# Minibinder variants against a bacterial cysteine-rich small domain

The target is a cysteine-rich small domain-containing protein from bacteria; the sequence used may be one domain of it.

Target sequence: MSYTKWFDAHAFKHKKIIDKLVESDYSKEEIVEYFDFDNMVEKELDFCPLYKDNKKCHNMEKLNCYTCACPNFRFNDDGLGTYNEFKILSTCDIDNGEEFAGKGVIHQDCSSCTVPHHKAYALKNFSLNWLEMMKNCKPK

The starting design is a 70-residue minibinder built from four helices joined by loops.

Starting binder: QSYFERQFAENQTADAVQDFVEIFLAMGIPKPHIEEHLEKFKEIARNSDLSEDEKKEVLKEIDEFLRLLQ

Predicted complex (target, then binder):
Amino acid sequence: MSYTKWFDAHAFKHKKIIDKLVESDYSKEEIVEYFDFDNMVEKELDFCPLYKDNKKCHNMEKLNCYTCACPNFRFNDDGLGTYNEFKILSTCDIDNGEEFAGKGVIHQDCSSCTVPHHKAYALKNFSLNWLEMMKNCKPK
Amino acid sequence: QSYFERQFAENQTADAVQDFVEIFLAMGIPKPHIEEHLEKFKEIARNSDLSEDEKKEVLKEIDEFLRLLQ
């Protein structure tokens, strides 16, 4: 249940911030800029567990958190399928990144992929509703 | 102490370790940072009120993931 639990909790955190910014008449561009790591680590300490340690999840000069975890991420806590007797719990729809395999399961490892963390990506894929951006992530 | 370490301190089981590793991977956290969190989880378990058998089980699970991450 860990992917689903995290996913639902993150959607709630994102919505709380968006509701505040929309009430304050922030534009689309201002909302995405607000989600730059440098702003978020100061203003929204509870949004990401790494913020309390002042750590970026990727080595980027400018890292944007608006479309974390990624619209291309796919998961199913019960499994997406099987490969060589390993249960696949997560994958990437565009085959970016690597695999982490162990304990009878395969996970998507996105640590080398920065696709969702670019400001331009967030602007291009923008919705006020994080769940709309992530609509294909959960099992149907 | 980070959010993850505080959450782990409340439920120190092998299943919790697996759950956190899955969350770290979903977030795209780099493997060296995952290793740092796991090392802190070991210290939390060592200093906990868990029985010696429970500590051994949790520490074994953490060590297994550390080997898989290299």
């Amino acid at each position: 249940m860990s992917y689903t639990k995290w996913f639902d909790a993150h959607a709630f955190k994102h919505k709380k911030i968006i509701d505040k910014l929309v009430e304050s008449d922030y534009s689309k561009e201002e909302i995405v800029e607000y989600f730059d790591f440098d702003n978020m680590v100061e203003k929204e300490l509870d949004f990401c567990p790494l913020y309390k340690d002042n750590k970026k999840c990727h080595n980027m000069e400018k890292l944007n958190c608006y479309t974390c975890a990624c619209p291309n991420f796919r998961f199913n806590d019960d499994g997406l399928g099987t490969y060589n007797e390993f249960k696949i719990l997560s994958t990437c729809d565009i085959d970016n990144g690597e695999e982490f395999a162990g304990k009878g399961v395969i996970h998507q490892d996105c640590s080398s992929c920065t696709v969702p963390h670019h400001k331009a990506y967030a602007l291009k894929n923008f919705s006020l509703n994080w769940l709309e951006m992530m609509k294909n992530c959960k099992p149907k | 102490q980070s959010y993850f370490e505080r959450q782990f301190a409340e439920n120190q089981t092998a299943d919790a370790v697996q759950d956190f590793v899955e969350i770290f991977l979903a977030m795209g956290i780099p493997k060296p940072h995952i290793e740092e969190h796991l090392e802190k989880f070991k210290e939390i378990a060592r200093n906990s009120d868990l029985s010696e058998d429970e500590k051994k089980e949790v520490l074994k699970e953490i060590d297994e993931f550390l080997r898989l991450l290299q």

How this design sits on the target is an open question: the model gave no placement that could be trusted, so none of its side chains can be assigned a target partner. Nothing here was measured in a laboratory; the structures are computed, and each effect was called from the score a structure prediction model gave the interface. Each variant below is compared with the current lead, the best design up to that point.

## F65Q

This substitution was on helix 4, near the binder's C-terminal end. It exchanged a large aromatic side chain, F65, for a polar, uncharged one. F65 had no dependable target contact to describe, because the lead had no reliable pose.

Predicted binding was reduced, and the lead stayed as it was. Q65 had no trustworthy placement either, so the contacts cannot explain the drop. Loss of a greasy aromatic surface is a possible reason, but only an inference.

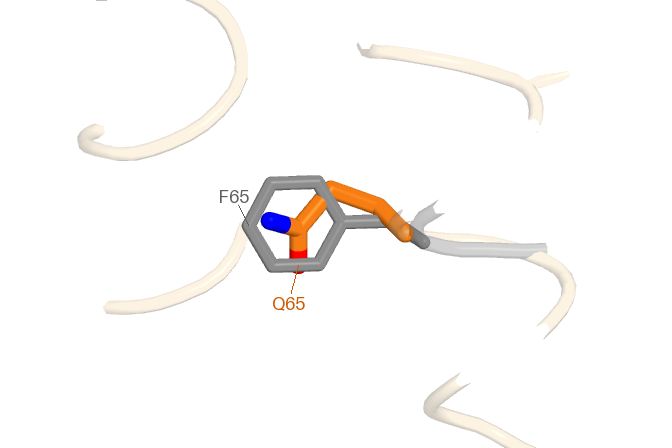
F65Q on helix 4, with the old side chain in gray and the new one in orange, the old binder being laid onto the new pose; no target residue (blue) is close enough to be drawn. Each close-up shows one of several predicted models, with close polar atoms joined by dashes; the discussion ignores those that don't recur across predictions.

## Q18H

Q18 lies on helix 2. The substitution replaced its flexible amide with the ring of histidine, which is also polar. No reliable contact was known for Q18.

Predicted binding was essentially unchanged, and the variant was not carried forward. The pose remained uncertain, so this shows only that the model was indifferent to the swap, not what either side chain does at the interface.

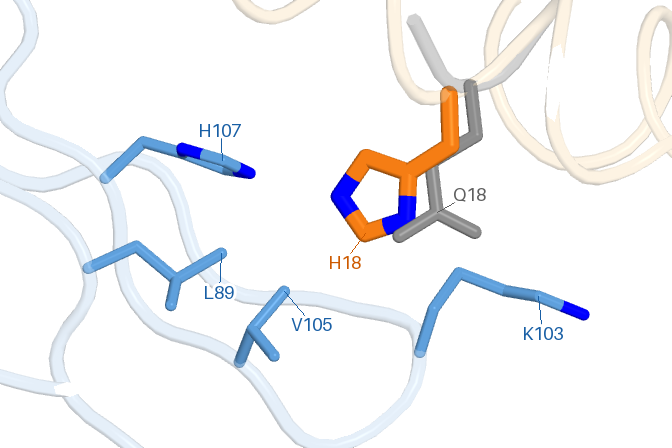
Q18H on helix 2, with target residues L89, K103, V105 and H107.

## L68F

L68 is on helix 4, about one turn beyond F65. Phenylalanine keeps the position hydrophobic while adding bulk and an aromatic ring. As before, the lead offered no dependable contact for the old residue.

The modelled interface neither improved nor deteriorated, and the lead was kept. With no firm pose for F68, the contacts give no explanation. The shared hydrophobic character of the two side chains is at least consistent with a neutral result.

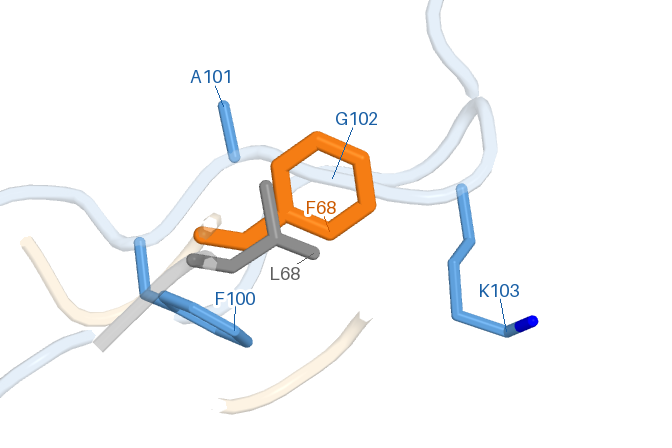
L68F on helix 4, with target residues F100, A101, G102 and K103.

## A26I

A26 sits toward the end of helix 2. Isoleucine is also nonpolar but considerably larger, so the substitution added bulk without changing polarity. What A26 touched was not reliably known.

No real change in predicted binding followed, and A26 stayed in the lead. The new side chain had no well-defined placement, so whether I26 found room against the target is unresolved.

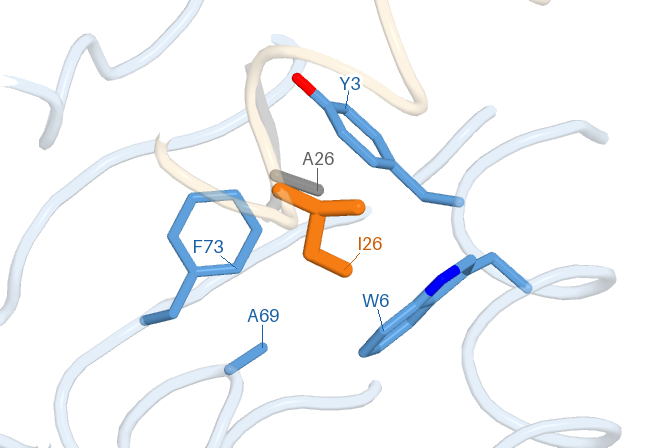
A26I on helix 2, with target residues Y3, W6, A69 and F73.

## K31Y

K31 is at the start of helix 3, just after the loop that follows helix 2. Tyrosine removes the positive charge and brings in an aromatic ring with a hydroxyl. K31 had no assignable target partner.

The substitution was expected to hurt, and the lead did not change. Neither side chain was reliably placed, so the contacts say nothing about the cause.

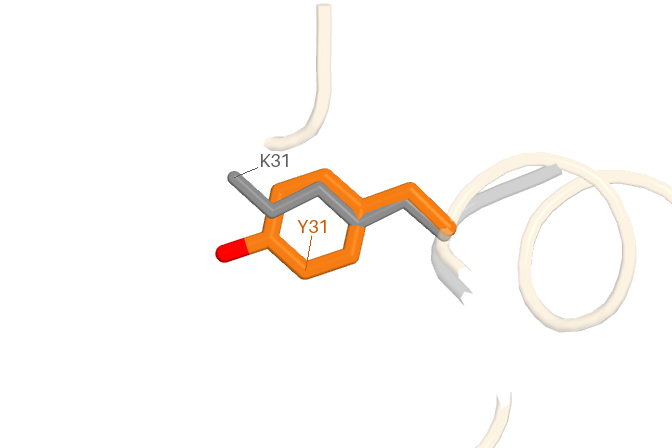
K31Y on helix 3, with the old binder laid onto the new pose; no target residue is close enough to be drawn.

## Y3L/H33Y

Two substitutions were made together. On helix 1, Y3L replaced an aromatic residue with a smaller aliphatic one. On helix 3, H33Y replaced histidine with the larger tyrosine. Neither old residue had a dependable contact.

Predicted binding was improved, and the double variant became the current lead. Y33 was now placed against target L50, with its side chain hydrogen-bonded to the backbone of target P49. L3 had no lasting target contact. That pattern points to Y33 as the likelier contributor, but the two changes were not separated, so the credit remains shared.

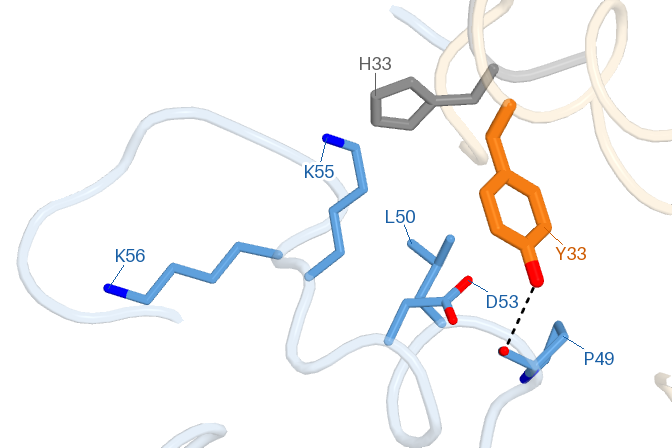
H33Y on helix 3, with target residues P49, L50, D53, K55 and K56.

## A26R

This variant returned to A26 on helix 2. In the current lead, the small alanine rested against the aromatic ring of target F73. Arginine is long and positively charged.

The predicted effect was strongly negative, and A26 was retained. The confident placement disappeared along with the contact to F73. A bulky charged group probably does not suit a close, nonpolar contact with an aromatic ring.

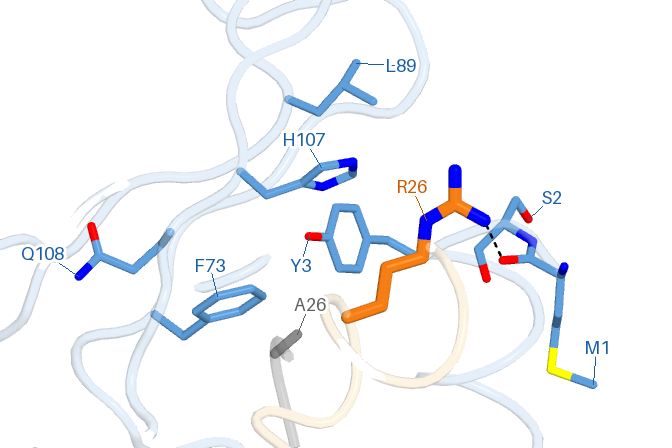
A26R on helix 2, with target residues M1, S2, Y3, F73, L89, H107 and Q108.

## E22A

E22 is on helix 2, facing the target. Its side chain hydrogen-bonded to target S2 and H107 and also lay against target Y3 and H107. Alanine removes the charge and most of the side chain.

Predicted binding was improved by a large margin, making this the new lead. A22 kept the contacts with target Y3 and H107 without the hydrogen bonds. Elsewhere, binder I23 reached target M1, I29 met target P49, and the backbone of G28 hydrogen-bonded to target H58, while E61 lost its nonpolar contact with target K103. A small, uncharged residue seems to fit better beside Y3 and H107 than a charged one.

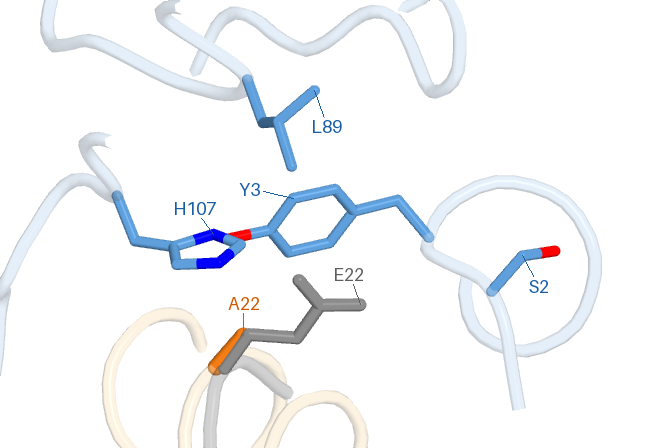
E22A on helix 2, with target residues S2, Y3, L89 and H107.

## E61L

On helix 4, E61 formed a salt bridge with target K103, pairing a negative charge with a positive one. Leucine is similar in size but has no charge.

The modelled interface deteriorated, so E61 stayed. L61 still lay against K103, but only through nonpolar contact, and binder D19 lost its hydrogen bond to the backbone of target M1. The missing charge pairing is the simplest likely reason.

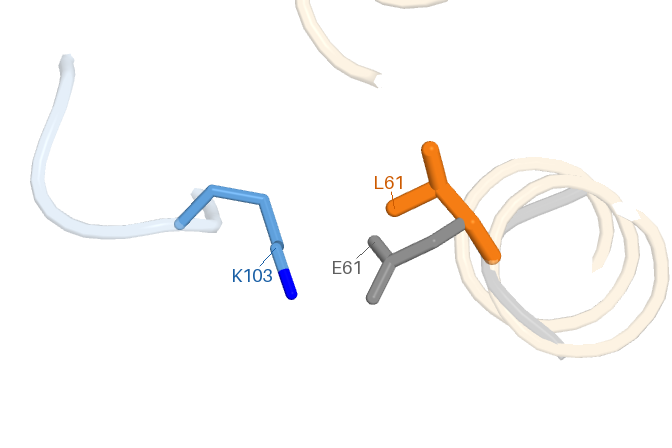
E61L on helix 4, with target residue K103.

## P30A

P30 is in the loop between helices 2 and 3, where its ring sat against target C57. Alanine trims that ring away.

This change was expected to hurt, and it was not kept. A30 gained a backbone-to-backbone hydrogen bond with C57, but the proline's side-chain contact was gone and neighbouring I29 no longer touched target P49. The lost nonpolar contact may have outweighed the added hydrogen bond.

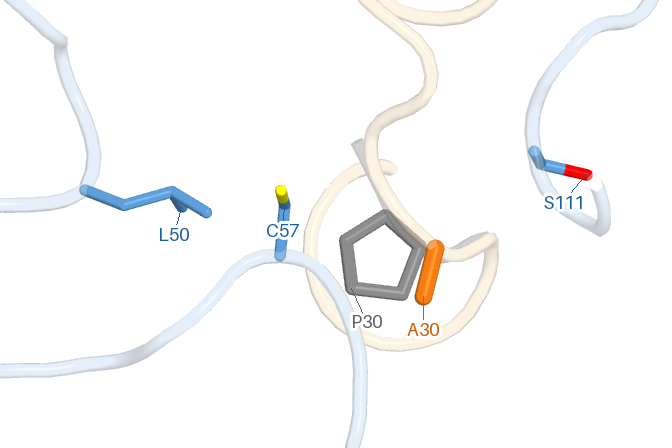
P30A in the loop before helix 3, with target residues L50, C57 and S111.

## Y33F

This variant removed only the hydroxyl of Y33 on helix 3. In the current lead, that side chain hydrogen-bonded to target D53 and to the backbone of target P49, while also lying against target L50, D53 and K55.

Predicted binding was about the same, and the lead kept its tyrosine. F33 rested against P49 and L50 without either hydrogen bond. The aromatic surface therefore appears to matter more here than the hydroxyl.

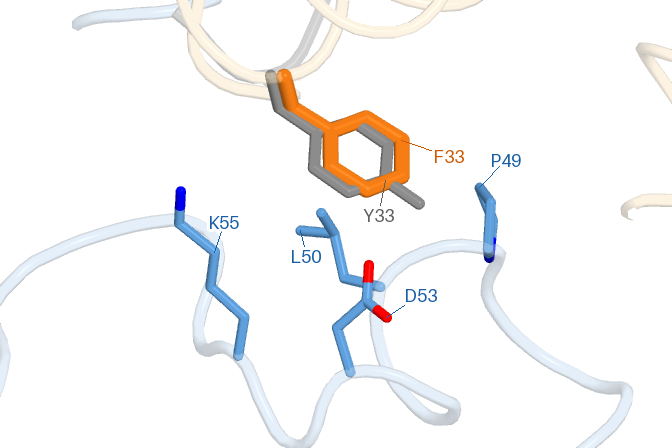
Y33F on helix 3, with target residues P49, L50, D53 and K55.

## F24V

F24, on helix 2, placed its aromatic side chain against target P49. Valine is also hydrophobic, but much smaller and not aromatic.

The predicted effect was negative and large; F24 remained. V24 made no lasting target contact. Binder I23 lost target M1, Q18 lost its hydrogen bond to target H107, and the backbone of G28 lost its bond to target H58. Binder R6 also came close to target K52, another positive charge. Valine is probably too small to fill the space taken by the ring.

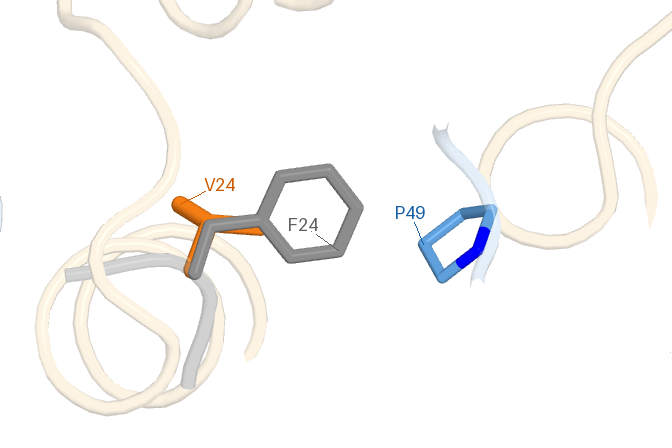
F24V on helix 2, with target residue P49.

## A22N

At position 22 on helix 2, the lead's alanine touched target Y3 and H107. Asparagine is larger and polar, though uncharged.

Predicted binding was reduced sharply, and A22 was kept. N22 still touched Y3 and H107 and even added a hydrogen bond to H107, while Q18 lost its own bond to that histidine. The extra size and polarity are the likely problem, and the new hydrogen bond evidently did not compensate.

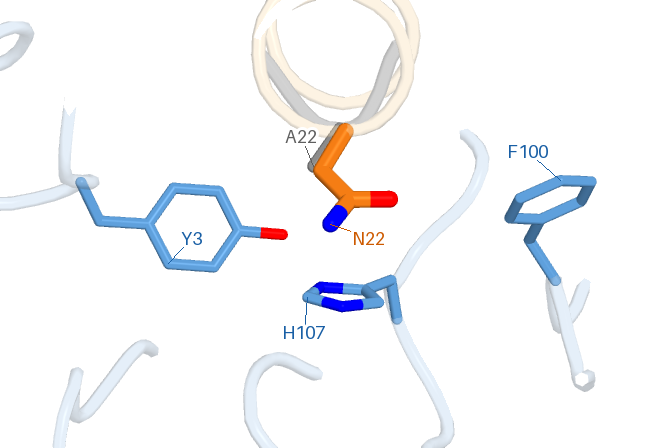
A22N on helix 2, with target residues Y3, F100 and H107.

## Q7E/P30L

Two positions changed here. On helix 1, Q7E gave a negative charge to a residue that only grazed target M1. In the loop after helix 2, P30L replaced the proline resting on target C57 with a longer, more flexible hydrophobic residue.

The pair was expected to hurt, and neither substitution was carried forward. E7 touched M1 as lightly as Q7 had. L30 contacted target C57 and H58 and formed a backbone-to-backbone hydrogen bond with C57. Binder M27 gained target C68 and K40 gained a salt bridge with target D53, but I29 lost target P49 and Y33 lost its hydrogen bond to D53. The loss at I29 also accompanied P30A, which makes position 30 a suspect; the shares of the two changes remain unseparated.

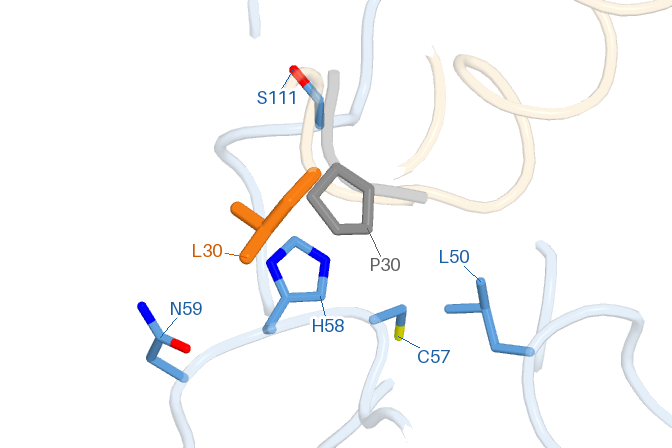
P30L in the loop before helix 3, with target residues L50, C57, H58, N59 and S111.

## I23L

I23 is on helix 2, where it contacted target M1 and W6. Leucine has the same atoms in a differently branched side chain, so size and polarity barely change.

The modelled interface deteriorated, leaving I23 in the lead. L23 touched M1 and W6 and reached target Y3 as well, but binder M27 lost its contact with target P49. The local contacts do not explain the result; the altered branching may fit less well, but that is unproven.

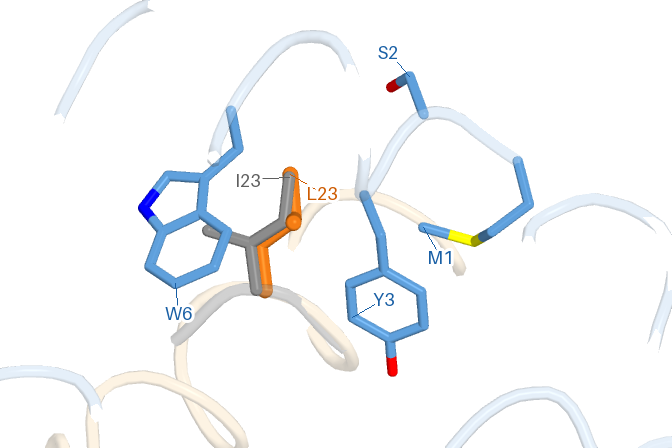
I23L on helix 2, with target residues M1, S2, Y3 and W6.

## I23Q

The same position was changed to glutamine, which is longer and polar. The isoleucine it replaced still sat against target M1 and W6.

Predicted binding was reduced by a large margin, and the lead was unchanged. Q23 retained W6 but not M1. Binder A26 gained a contact with W6, while F65 on helix 4 lost target K103. A polar side chain is probably a poor match for this hydrophobic patch.

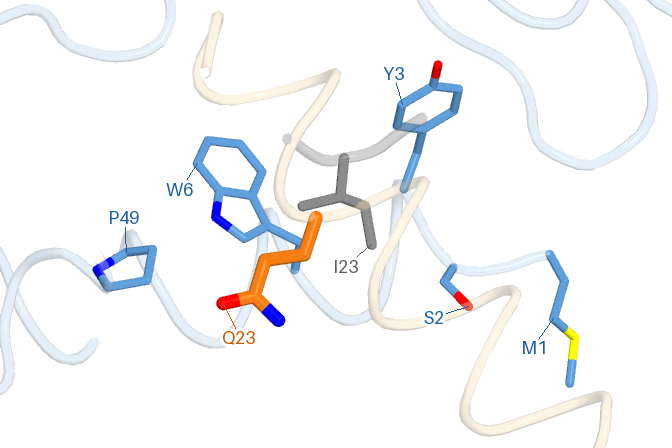
I23Q on helix 2, with target residues M1, S2, Y3, W6 and P49.

## K31H

At the start of helix 3, K31 formed a salt bridge with target D109. Histidine is shorter and has a ring that is often uncharged near neutral pH.

Predicted binding was improved, and K31H joined the lead. H31 hydrogen-bonded to D109 in place of the salt bridge. On helix 1, binder L3 now met target D46, and F4 met target F47 and C48, while Y33 lost its hydrogen bond to D53. The exchange at D109 does not obviously explain a gain; the new helix 1 contacts may contribute.

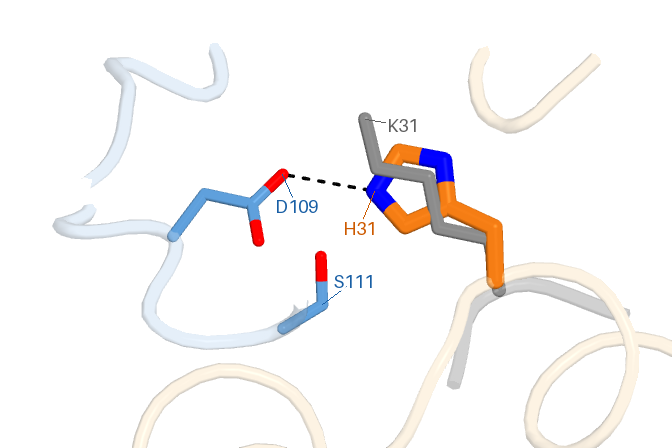
K31H on helix 3, with target residues D109 and S111.

## Q18R/K40R

This variant combined two changes to arginine. On helix 2, Q18 hydrogen-bonded to target H107. On helix 3, K40 formed a salt bridge with target D53; arginine carries the same positive charge.

Predicted binding was unchanged, so the lead stood. R18 had no lasting target contact, while R40 kept the salt bridge. Binder F4 lost target F47 and F65 lost target K103. The like-charge swap at 40 fits a neutral outcome, but a small loss at one position could be hidden by a gain at the other.

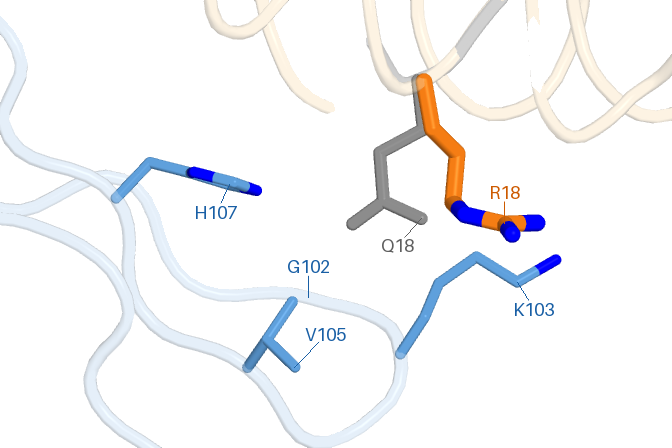
Q18R on helix 2, with target residues G102, K103, V105 and H107.

## Final design

The overall best is the starting design with Y3L, E22A, K31H and H33Y. Its predicted binding is far better than the start's, and its pose is now a confident one.

Final binder: QSLFERQFAENQTADAVQDFVAIFLAMGIPHPYIEEHLEKFKEIARNSDLSEDEKKEVLKEIDEFLRLLQ

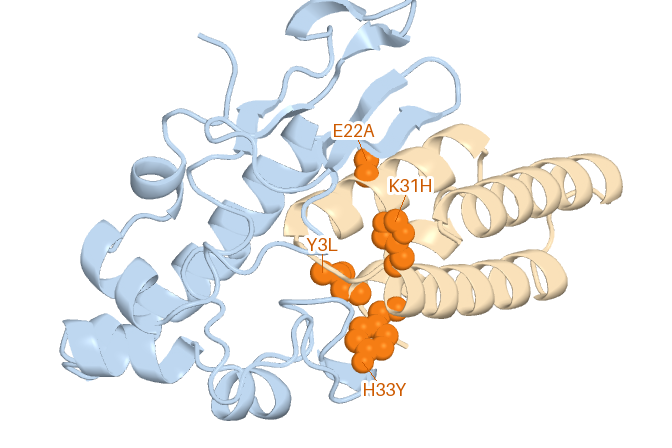
The whole final complex, with the target in pale blue, the binder in pale orange, and the side chains that differ from the start as orange spheres.

## What this target wants from a binder

The predictions favor a helix 2 that is mostly hydrophobic where it meets the target. Position 22 wants a small, nonpolar residue beside target Y3 and H107: alanine was preferred to both glutamate and asparagine, even though those made hydrogen bonds. Position 23 favors isoleucine against target M1 and W6, with leucine worse and glutamine much worse. Position 24 favors the aromatic bulk of phenylalanine against target P49, and valine was much worse. Position 26 should avoid a long, charged side chain near target F73; isoleucine there looked neutral, but only before a reliable pose existed.

In the following loop, proline at 30 is favored beside target C57. Alanine was worse, and so was leucine, though leucine was tested only together with Q7E. On helix 3, an aromatic ring at 33 suits target P49 and L50, and its hydroxyl seems dispensable. Histidine at 31 was preferred to lysine near target D109, for reasons the contacts leave unclear; tyrosine there was worse than lysine, though without a dependable pose. A positive charge at 40 can pair with target D53.

On helix 4, an acidic residue at 61 is favored opposite target K103. F65 is also worth keeping: it lies against target F100 and K103 in the final model, and glutamine was predicted to be worse, though again without a dependable pose. The general caution is that hydrogen bonds at position 22 did not make up for a side chain whose size or polarity suited its surroundings poorly.